# A Nanobody Against a Thioesterase: Reading an Interface One Mutation at a Time

What is the target? It is a thioesterase, a member of the enzymes that cut thioester bonds, from an unclassified Bacteroidota bacterium; the sequence may be one domain of it.

Target sequence: MFNPSSLVRRAARGDDRGDNDDASLNDDASLTKVCAESTPWPENASWYEDSWCELSRLKQVILDNMPITEHLQFSLFRDAAERLVATAPLEPNANHRQTAFGGSLSMLATIAGWAMTRLVLRERDYADASVVIQKSSIDYCGPVCGDLVMQCAWPSEEKRASFFDTLDRWGKARLPLRCTTAVADGQETVVFDGSYVALLR

Where is the site? It combines the end of a helix (T166, D168, R169, W170), strand residues (Q134, K172, A173, R174, V197, A198, L199) and nearby loop residues (D128, G171, L200, R201). It therefore offers positive charge from lysine and arginines beside greasy surface from W170, V197 and L199.

The binder is a nanobody, a single antibody domain that grips through three loops, CDR1, CDR2 and CDR3. Residues are numbered sequentially along each chain.

Starting sequence: QVQLQESGGGLVQAGGSLRLSCAASGNLYSRNAMGWYRQAPGKEREFVAGIGDRSTEYADSVKGRFTISRDNAKNTVYLQMNSLKPEDTAVYYCAAFNLDGEPDYWGQGTQVTVSS

In silico complex, binder last:
């Protein structure tokens, strides 16, 4: 019997980084400390340091402005493939069958896509843009029997170029994003498609 | 559903001016950029001017002569056409752009004829 919690803990702890620091338990404190020590705008700053600062800020923005998300007990990370990874423990998000509740999976995917859109917008310093979801769909292809792990790939250069061209020209643009779960063996059990809209001030 | 209604076309002598209007109605939430295209007989429809929340854009052939503007309270876009030339003769279509930057709603068109 394998609990997807071990996958979540590896992603949350940055297992590909090889340290024993359990940052998932103290993410905000550790990330806040790293951000205070990092220059936010060095031209060639490490992706790792900038990503931790941004993700800590994004997590706090989500918690502050959407209080229901606190009940997910979610965390945000970048994995070794630079995907955005949103995680949540199974226990507060379980259904009566001890698998992940579909509503929690949908909310976590929505958060992941929202956060990815914010990261993409930082390429052009669009800090004032607001982001809303216009449309989404989610396919529950199989049960999630452990902790929730939602992954969102960095959008292709072509997709980002089209998004920014429309945003620059017209002040409003759509960024279609896909978020997925994987369990052991790499099978996708949840597929979420969301259309996020950025609106310039 | 978005509906677009053009007006203001007509016959004018070269060097003259016209002002086109396009009133938009319906759900415009996902269609906040609008523009004008034109089609001369036997030619493909071509971009003339567009207006979004932050910018305007003009085809090279009309820069300096045409001005696009918008009245958000009336959901109306205007095309002021000055220094008109016979080659500006066409049916002018109002268009609404989707969030991928493509025009996907069109008005019925208004004829502009510039005589020499």
């Amino acid at each position: 019997m394998f609990n997807p919690s071990s996958l979540v803990r590896r992603a949350a702890r940055g297992d590909d980084r090889g340290d024993n620091d359990d940052a998932s338990l103290n993410d905000d404190a550790s990330l806040t400390k790293v951000c205070a020590e990092s220059t936010p705008w060095p031209e060639n700053a490490s992706w790792y340091e900038d990503s931790w600062c941004e993700l800590s800020r994004l997590k706090q923005v989500i918690l502050d402005n959407m209080p229901i998300t606190e009940h997910l007990q979610f965390s945000l990370f970048r994995d070794a493939a630079e995907r955005l990874v949103a995680t949540a423990p199974l226990e507060p998000n379980a259904n009566h069958r001890q698998t992940a509740f579909g509503g929690s999976l949908s909310m976590l995917a929505t958060i992941a896509g929202w956060a990815m859109t914010r990261l993409v917008l930082r390429e052009r310093d669009y800090a004032d843009a607001s982001v809303v979801i216009q449309k989404s769909s989610i396919d529950y292809c199989g049960p999630v029997c452990g902790d929730l792990v939602m992954q969102c790939a960095w959008p292709s250069e072509e997709k980002r170029a089209s998004f920014f061209d429309t945003l620059d020209r017209w002040g409003k643009a759509r960024l279609p994003l896909r978020c997925t779960t994987a369990v052991a063996d790499g099978q996708e059990t949840v597929v979420f498609d969301g259309s996020y809209v950025a609106l310039l001030r | 559903q978005v509906q677009l209604q053009e007006s203001g076309g007509g016959l004018v002598q070269a060097g003259g001016s016209l002002r086109l209007s396009c009133a938009a109605s319906g759900n415009l939430y996902s269609r906040n950029a609008m523009g004008w295209y034109r089609q001369a007989p036997g030619k493909e429809r071509e971009f003339v001017a567009g207006i979004g929340d932050r910018s305007t854009e003009y085809a090279d052939s009309v820069k300096g002569r045409f001005t696009i503007s918008r009245d958000n309270a009336k959901n109306t876009v205007y095309l002021q056409m000055n220094s008109l030339k016979p080659e500006d003769t066409a049916v002018y279509y109002c268009a609404a752009f989707n969030l991928d930057g493509e025009p996907d709603y069109w008005g019925q068109g208004t004829q502009v004829t510039v005589s020499s």

In the starting model, the binder's N32 and A33 (CDR1) lie against the target's K172 and W170. In CDR2, R54 touches L200, the S55 side chain hydrogen-bonds to the backbone of R169, and E57 forms a salt bridge with R169. In CDR3, F97 covers W170, L99 sits on K172 and R174, and D100 pairs with R174.

Every structure here, and every verdict on binding, is computed, not measured. Each mutant is compared with the baseline, the best design so far.

## 1. S30R

S30, in CDR1, makes only slight contact with the target's Q134. What happens when this small polar residue becomes a long, positively charged arginine?

The mutant is a poorer predicted binder, and the baseline stays as it is. The model gives no reliable placement for R30, so its contacts cannot be read. A plausible reason is charge: the site already carries K172 and several arginines, which would not welcome another positive group.

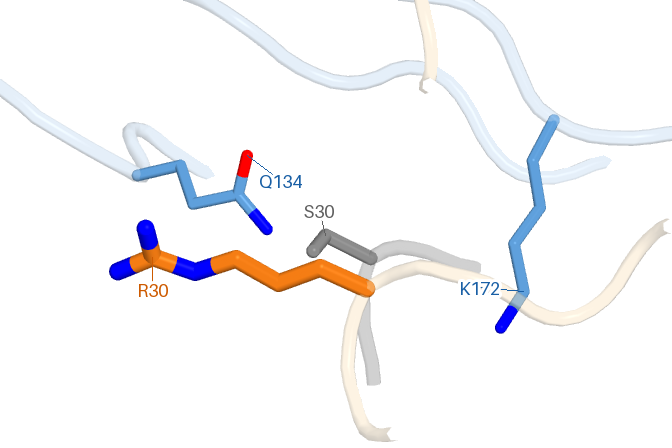
Close-up of S30R with target residues Q134 and K172; the old side chain is gray, the new one orange and the target's residues blue. Here and below, any dashes link polar atoms that lie close in one sampled model; the text goes by what most predictions agree on, which may be fewer bonds.

## 2. D53I/F97M

D53, in CDR2, only grazes W170, while F97, in CDR3, lies flat on the same tryptophan's surface or close to it. What do a greasy isoleucine at 53 and a flexible methionine at 97 do together?

Together they are predicted to be helpful, and this mutant becomes the baseline. I53 now shares a backbone-to-backbone hydrogen bond with W170 and rests on G171, K172 and L199. M97 keeps its contact with W170, and the R54 side chain gains a hydrogen bond to the backbone of R201. Swapping a charged side chain for a nonpolar one probably suits the greasy surface near 53, but the pair was not separated, so neither mutation can claim the gain.

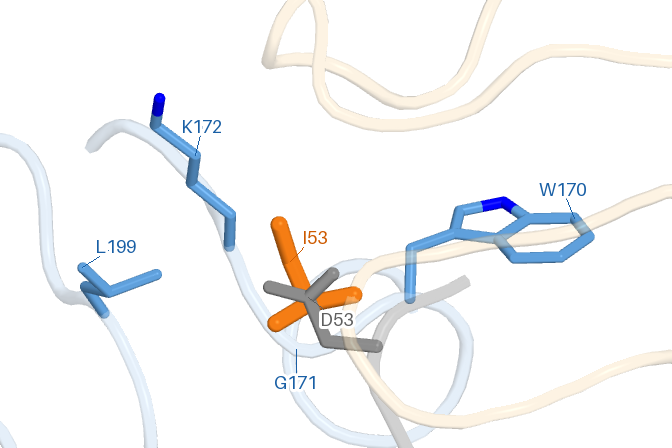
Close-up of D53I with target residues W170, G171, K172 and L199.

## 3. G52N

G52 sits beside the new I53 and barely meets W170. Can this position in CDR2 take asparagine, which brings a polar side chain where glycine has none?

Computed binding goes down sharply, and the mutant is dropped. No dependable position emerges for N52. The likely problem is size: there may be no room for a side chain here.

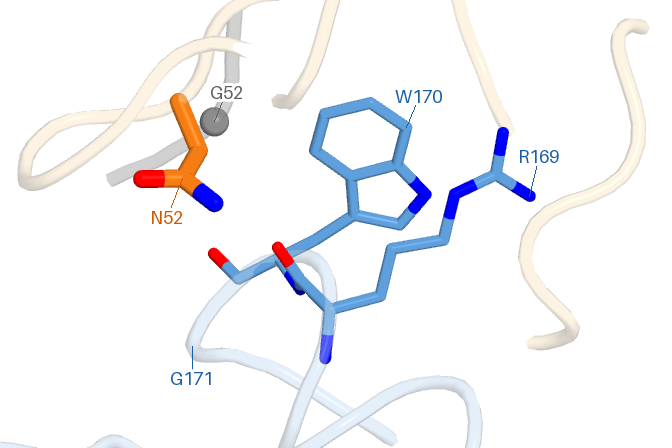
Close-up of G52N, laid onto the earlier design's pose, with target residues R169, W170 and G171.

## 4. I53P/S55D

I53 holds W170 through its backbone and covers G171, K172 and L199; the S55 side chain hydrogen-bonds to the backbone of R169. How does CDR2 fare with proline at 53 and aspartate at 55?

This mutant ranks far lower, so I53 and S55 remain. Neither new residue is placed with confidence. Proline has no backbone N–H to offer in a hydrogen bond, which may cost the link to W170, but the share owed to D55 is unknown.

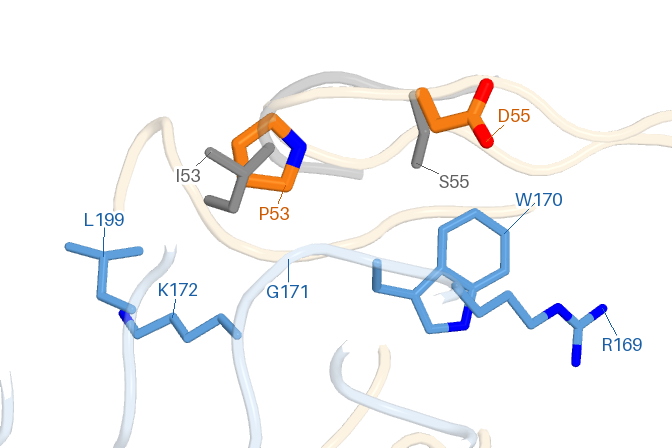
Close-up of I53P and S55D, laid onto the earlier design's pose, with target residues R169, W170, G171, K172 and L199.

## 5. G50V/I53N

G50, at the start of CDR2, has only a light touch on W170, and I53 makes the contacts just described. What if 50 gains a branched, greasy valine while 53 turns polar as asparagine?

The double mutant is predicted to be strongly harmful, and the baseline holds. Its interface cannot be modelled reliably. Asparagine is a poor match for the nonpolar surface I53 covers, and valine adds bulk at 50; either could be to blame, or both.

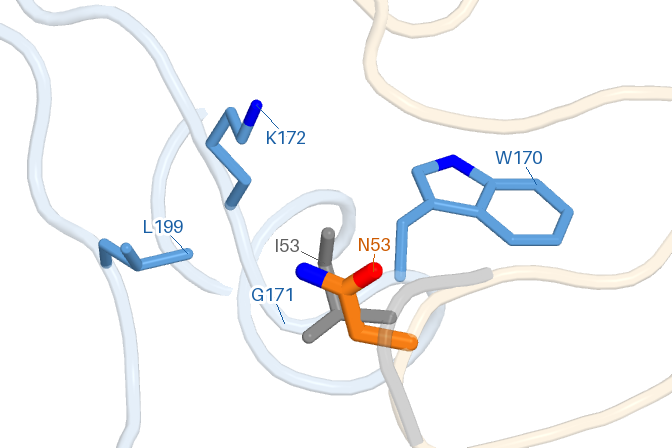
Close-up of I53N with target residues W170, G171, K172 and L199.

## 6. R54L/G101S

R54 reaches L200 and hydrogen-bonds through its side chain to the backbone of R201. G101, in CDR3, lies lightly against T166 and W170. Would leucine at 54 and serine at 101 serve as well?

By prediction, they serve much worse, and both mutations are discarded. The new contacts are unresolved. Leucine can still touch a greasy neighbor but cannot make the hydrogen bond, a likely part of the loss; the effect of S101 cannot be told apart.

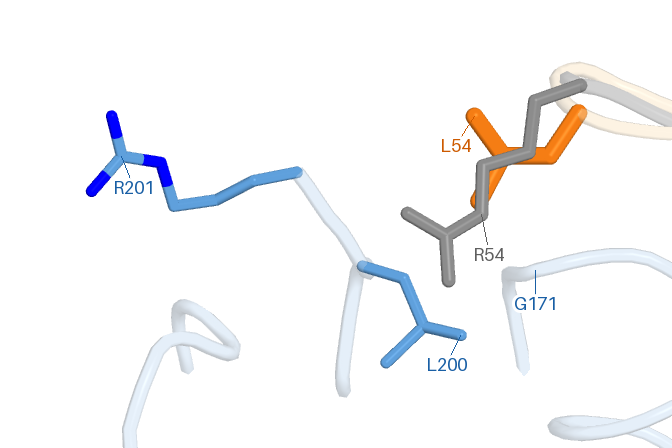
Close-up of R54L, laid onto the earlier design's pose, with target residues G171, L200 and R201.

## 7. G50I/L99A

L99, in CDR3, covers K172, R174 and V197 and shares a backbone-to-backbone hydrogen bond with R174. G50 still only brushes W170. What follows when 99 shrinks to alanine and 50 grows to isoleucine?

Computed binding falls a long way, leaving the baseline unchanged. No trustworthy pose shows where A99 or I50 would go. Alanine offers much less greasy surface than leucine, which probably hurts, though the bulk added at 50 may matter as much.

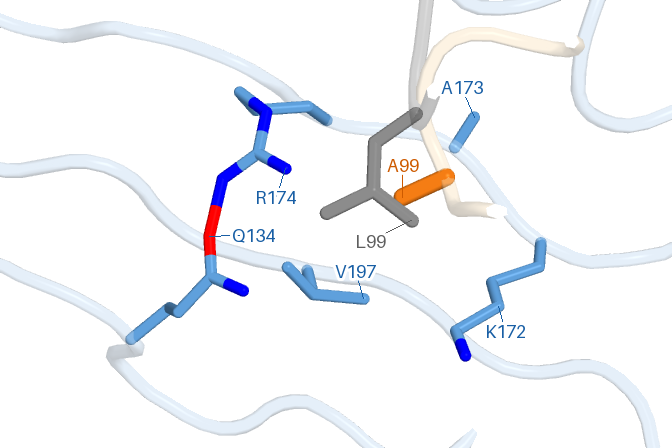
Close-up of L99A with target residues Q134, K172, A173, R174 and V197.

## 8. G50A/D100S

D100, in CDR3, forms a salt bridge with R174, and its backbone hydrogen-bonds to T166. Can uncharged serine replace it, while G50, slightly in contact with W170, takes on alanine's single methyl group?

The mutant is a far poorer predicted binder and is not kept. The model is unsure of the whole arrangement. Serine has no negative charge to pair with R174, a sensible explanation, but A50 came along and its part is not isolated.

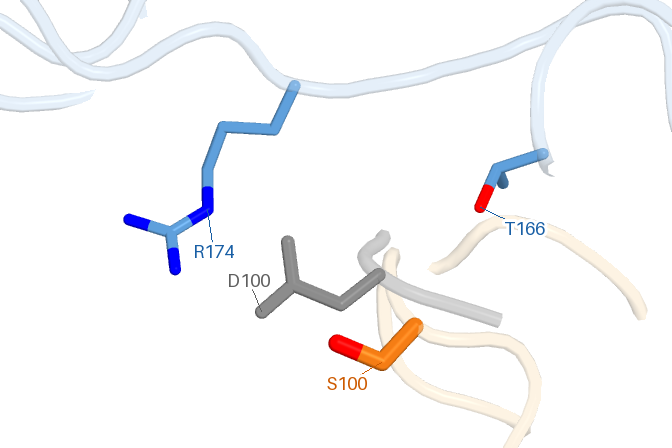
Close-up of D100S with target residues T166 and R174.

## 9. R54F

R54 is tested alone this time. Its contacts are L200 and, through the side chain, the backbone of R201. Does a large aromatic phenylalanine make a fair substitute?

It is predicted to be very harmful, and R54 stays. F54 has no confident placement. Like leucine, phenylalanine is nonpolar and cannot replace arginine's hydrogen bond or charge, and here no second mutation shares the blame.

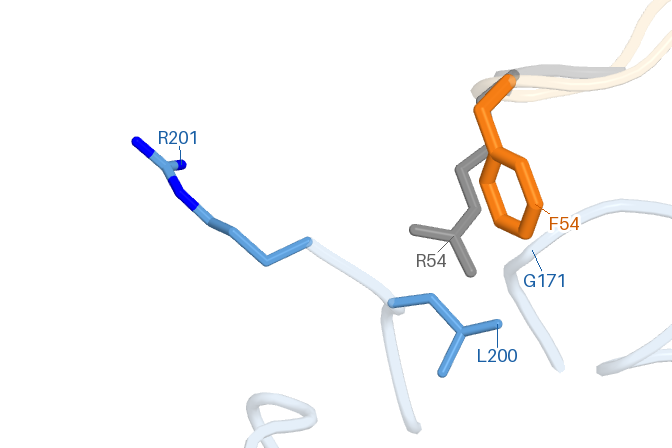
Close-up of R54F with target residues G171, L200 and R201.

## 10. G50Y

G50, with its faint contact to W170, is also changed alone. Could a tyrosine here find an aromatic partner in that tryptophan?

The mutant ranks far below the baseline, which is retained. No partnership with W170 can be seen, because the pose is not reliable. Bulk is the simplest suspect: tyrosine is large, and glycine has no side chain at all.

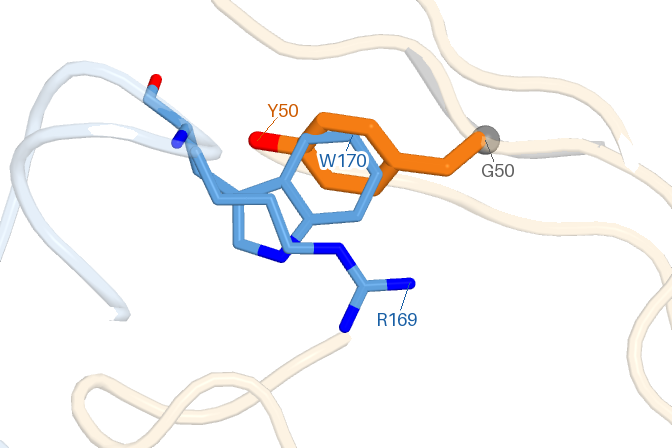
Close-up of G50Y, laid onto the earlier design's pose, with target residues R169 and W170.

## 11. A33T

A33, in CDR1, rests its small methyl group on W170. What changes when threonine keeps a methyl but adds a hydroxyl?

This mutant ranks higher and becomes the baseline. T33 touches both W170 and K172 and hydrogen-bonds to K172. Nearby, Y29 reaches L199 and the M97 backbone hydrogen-bonds to K172, while N32 gives up its contacts with W170 and K172. The added hydroxyl probably explains the new bond, and the gain appears to outweigh what N32 loses.

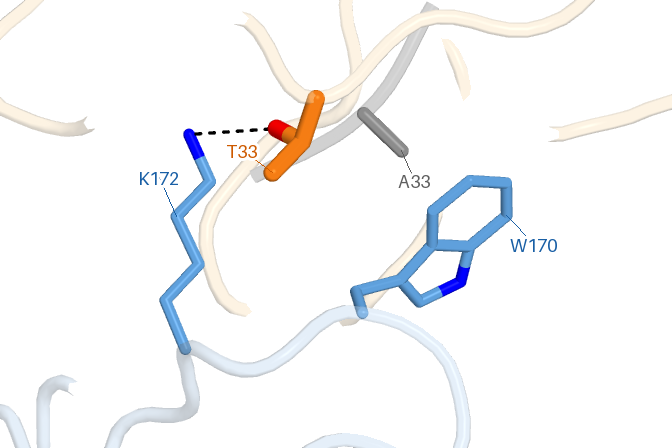
Close-up of A33T with target residues W170 and K172.

## 12. S55T/L99F

The S55 side chain hydrogen-bonds to the backbone of R169. L99 now covers Q134, K172 and V197 and keeps its backbone-to-backbone bond with R174. What do threonine at 55 and phenylalanine at 99 bring?

Predicted binding rises by a wide margin, and the double mutant becomes the baseline. T55 keeps the bond to R169. F99 keeps its backbone bond and spreads over Q134, K172, A173, R174, V197 and L199. The S30 backbone and the N32 side chain also gain hydrogen bonds to K172. The broader greasy contact of F99 is the likelier source, but no mutant tests it without T55.

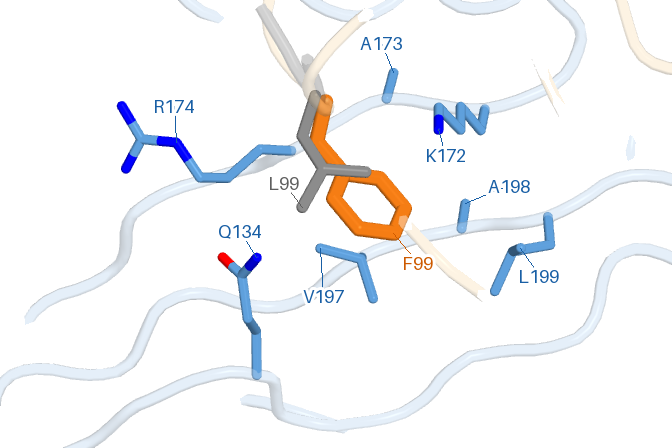
Close-up of L99F with target residues Q134, K172, A173, R174, V197, A198 and L199.

## 13. G50S/G101R

Both glycines touch the target only lightly: G50 at W170, G101 at T166 and W170. How do a small serine at 50 and a long, charged arginine at 101 behave?

Together they are predicted to be severely harmful, and both glycines remain. Neither replacement settles into a believable position. Arginine adds bulk and positive charge close to R169, a possible cause, though S50 may contribute.

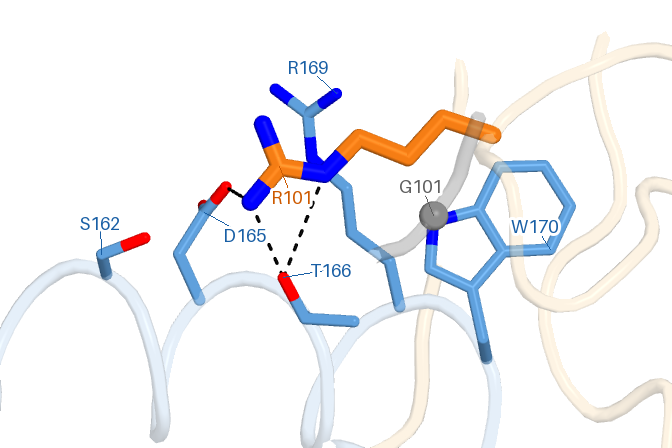
Close-up of G101R with target residues S162, D165, T166, R169 and W170.

## 14. Y29F/N32F

In CDR1, Y29 hydrogen-bonds to K172 through its backbone and rests on L199, while the N32 side chain hydrogen-bonds to K172. Can phenylalanine stand in at both positions?

The mutant is a much poorer predicted binder, so Y29 and N32 stay. No clear interface is modelled. Phenylalanine cannot make the side-chain hydrogen bond of N32, a likely loss; what F29 does on its own is unknown.

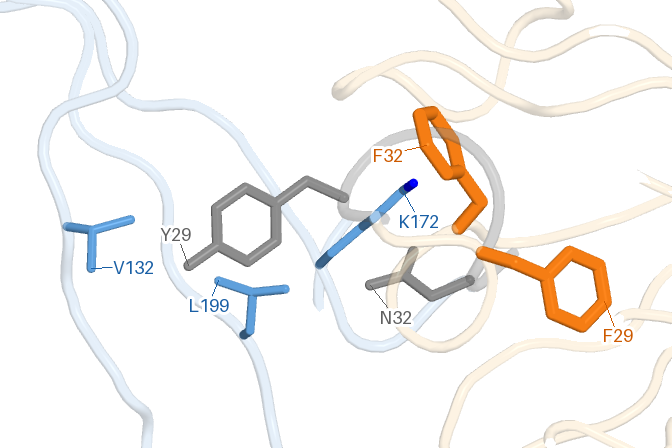
Close-up of Y29F and N32F, laid onto the earlier design's pose, with target residues V132, K172 and L199.

## 15. I53Y/F99Y

I53 bonds to W170 through its backbone and covers G171, L199 and L200; F99 spans Q134 to L199 on the neighboring strands. What if both become tyrosine, aromatic but with a polar hydroxyl?

Computed binding drops steeply, and the baseline survives. The new tyrosines have no reliable pose. A hydroxyl set against greasy surface may be unfavorable at either position, and tyrosine is also bulkier than isoleucine, but the two effects cannot be separated.

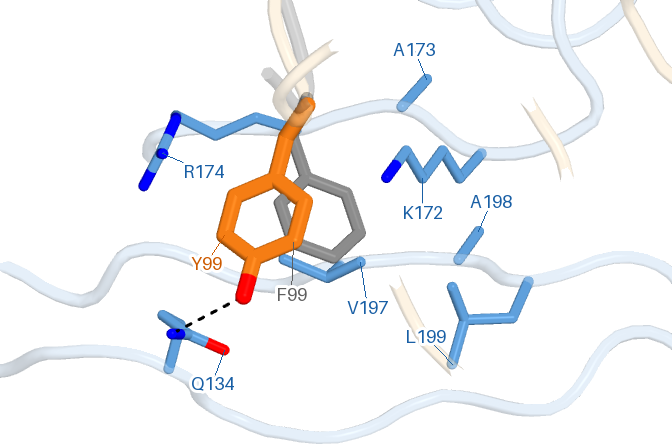
Close-up of F99Y with target residues Q134, K172, A173, R174, V197, A198 and L199.

## What does this target want?

The best design is the mutant from trial 12, which carries A33T, D53I, S55T, F97M and L99F and ranks far above the start by prediction.

Final sequence: QVQLQESGGGLVQAGGSLRLSCAASGNLYSRNTMGWYRQAPGKEREFVAGIGIRTTEYADSVKGRFTISRDNAKNTVYLQMNSLKPEDTAVYYCAAMNFDGEPDYWGQGTQVTVSS

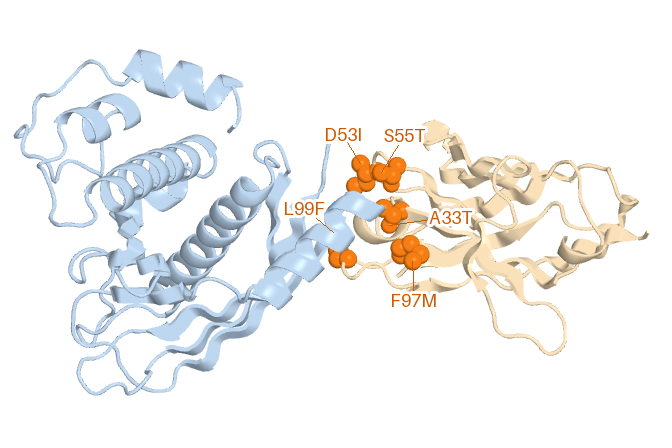
The whole final complex, with the target pale blue, the binder pale orange and the side chains that differ from the start shown as orange spheres.

The predictions favor greasy side chains at 53 and 99, facing the target's nonpolar patch. Isoleucine at 53 and phenylalanine at 99 do best; proline, asparagine and tyrosine at 53, and alanine and tyrosine at 99, all appear in failed mutants, though always with a partner. M97 on W170 is compatible with success, but its own effect is untested.

Around that patch, polar groups matter. T33 is favored on its own evidence, with its hydrogen bond to K172. R54 looks hard to replace: phenylalanine fails alone and leucine fails in a pair. In the final model R54 also forms a salt bridge with D128. A hydroxyl at 55 fits the bond to R169's backbone. Negative charge at D100 and E57 answers R174 and R169, although E57 is never varied and D100 only alongside G50. N32 is best left polar, with similar doubt.

What should be avoided? Side chains at G50 and G52 are the clearest risk, since tyrosine at 50 and asparagine at 52 each fail alone. G101 also seems best left as glycine, though it changes only in pairs. Extra positive charge at 30 is disfavored too, on a surface already rich in it.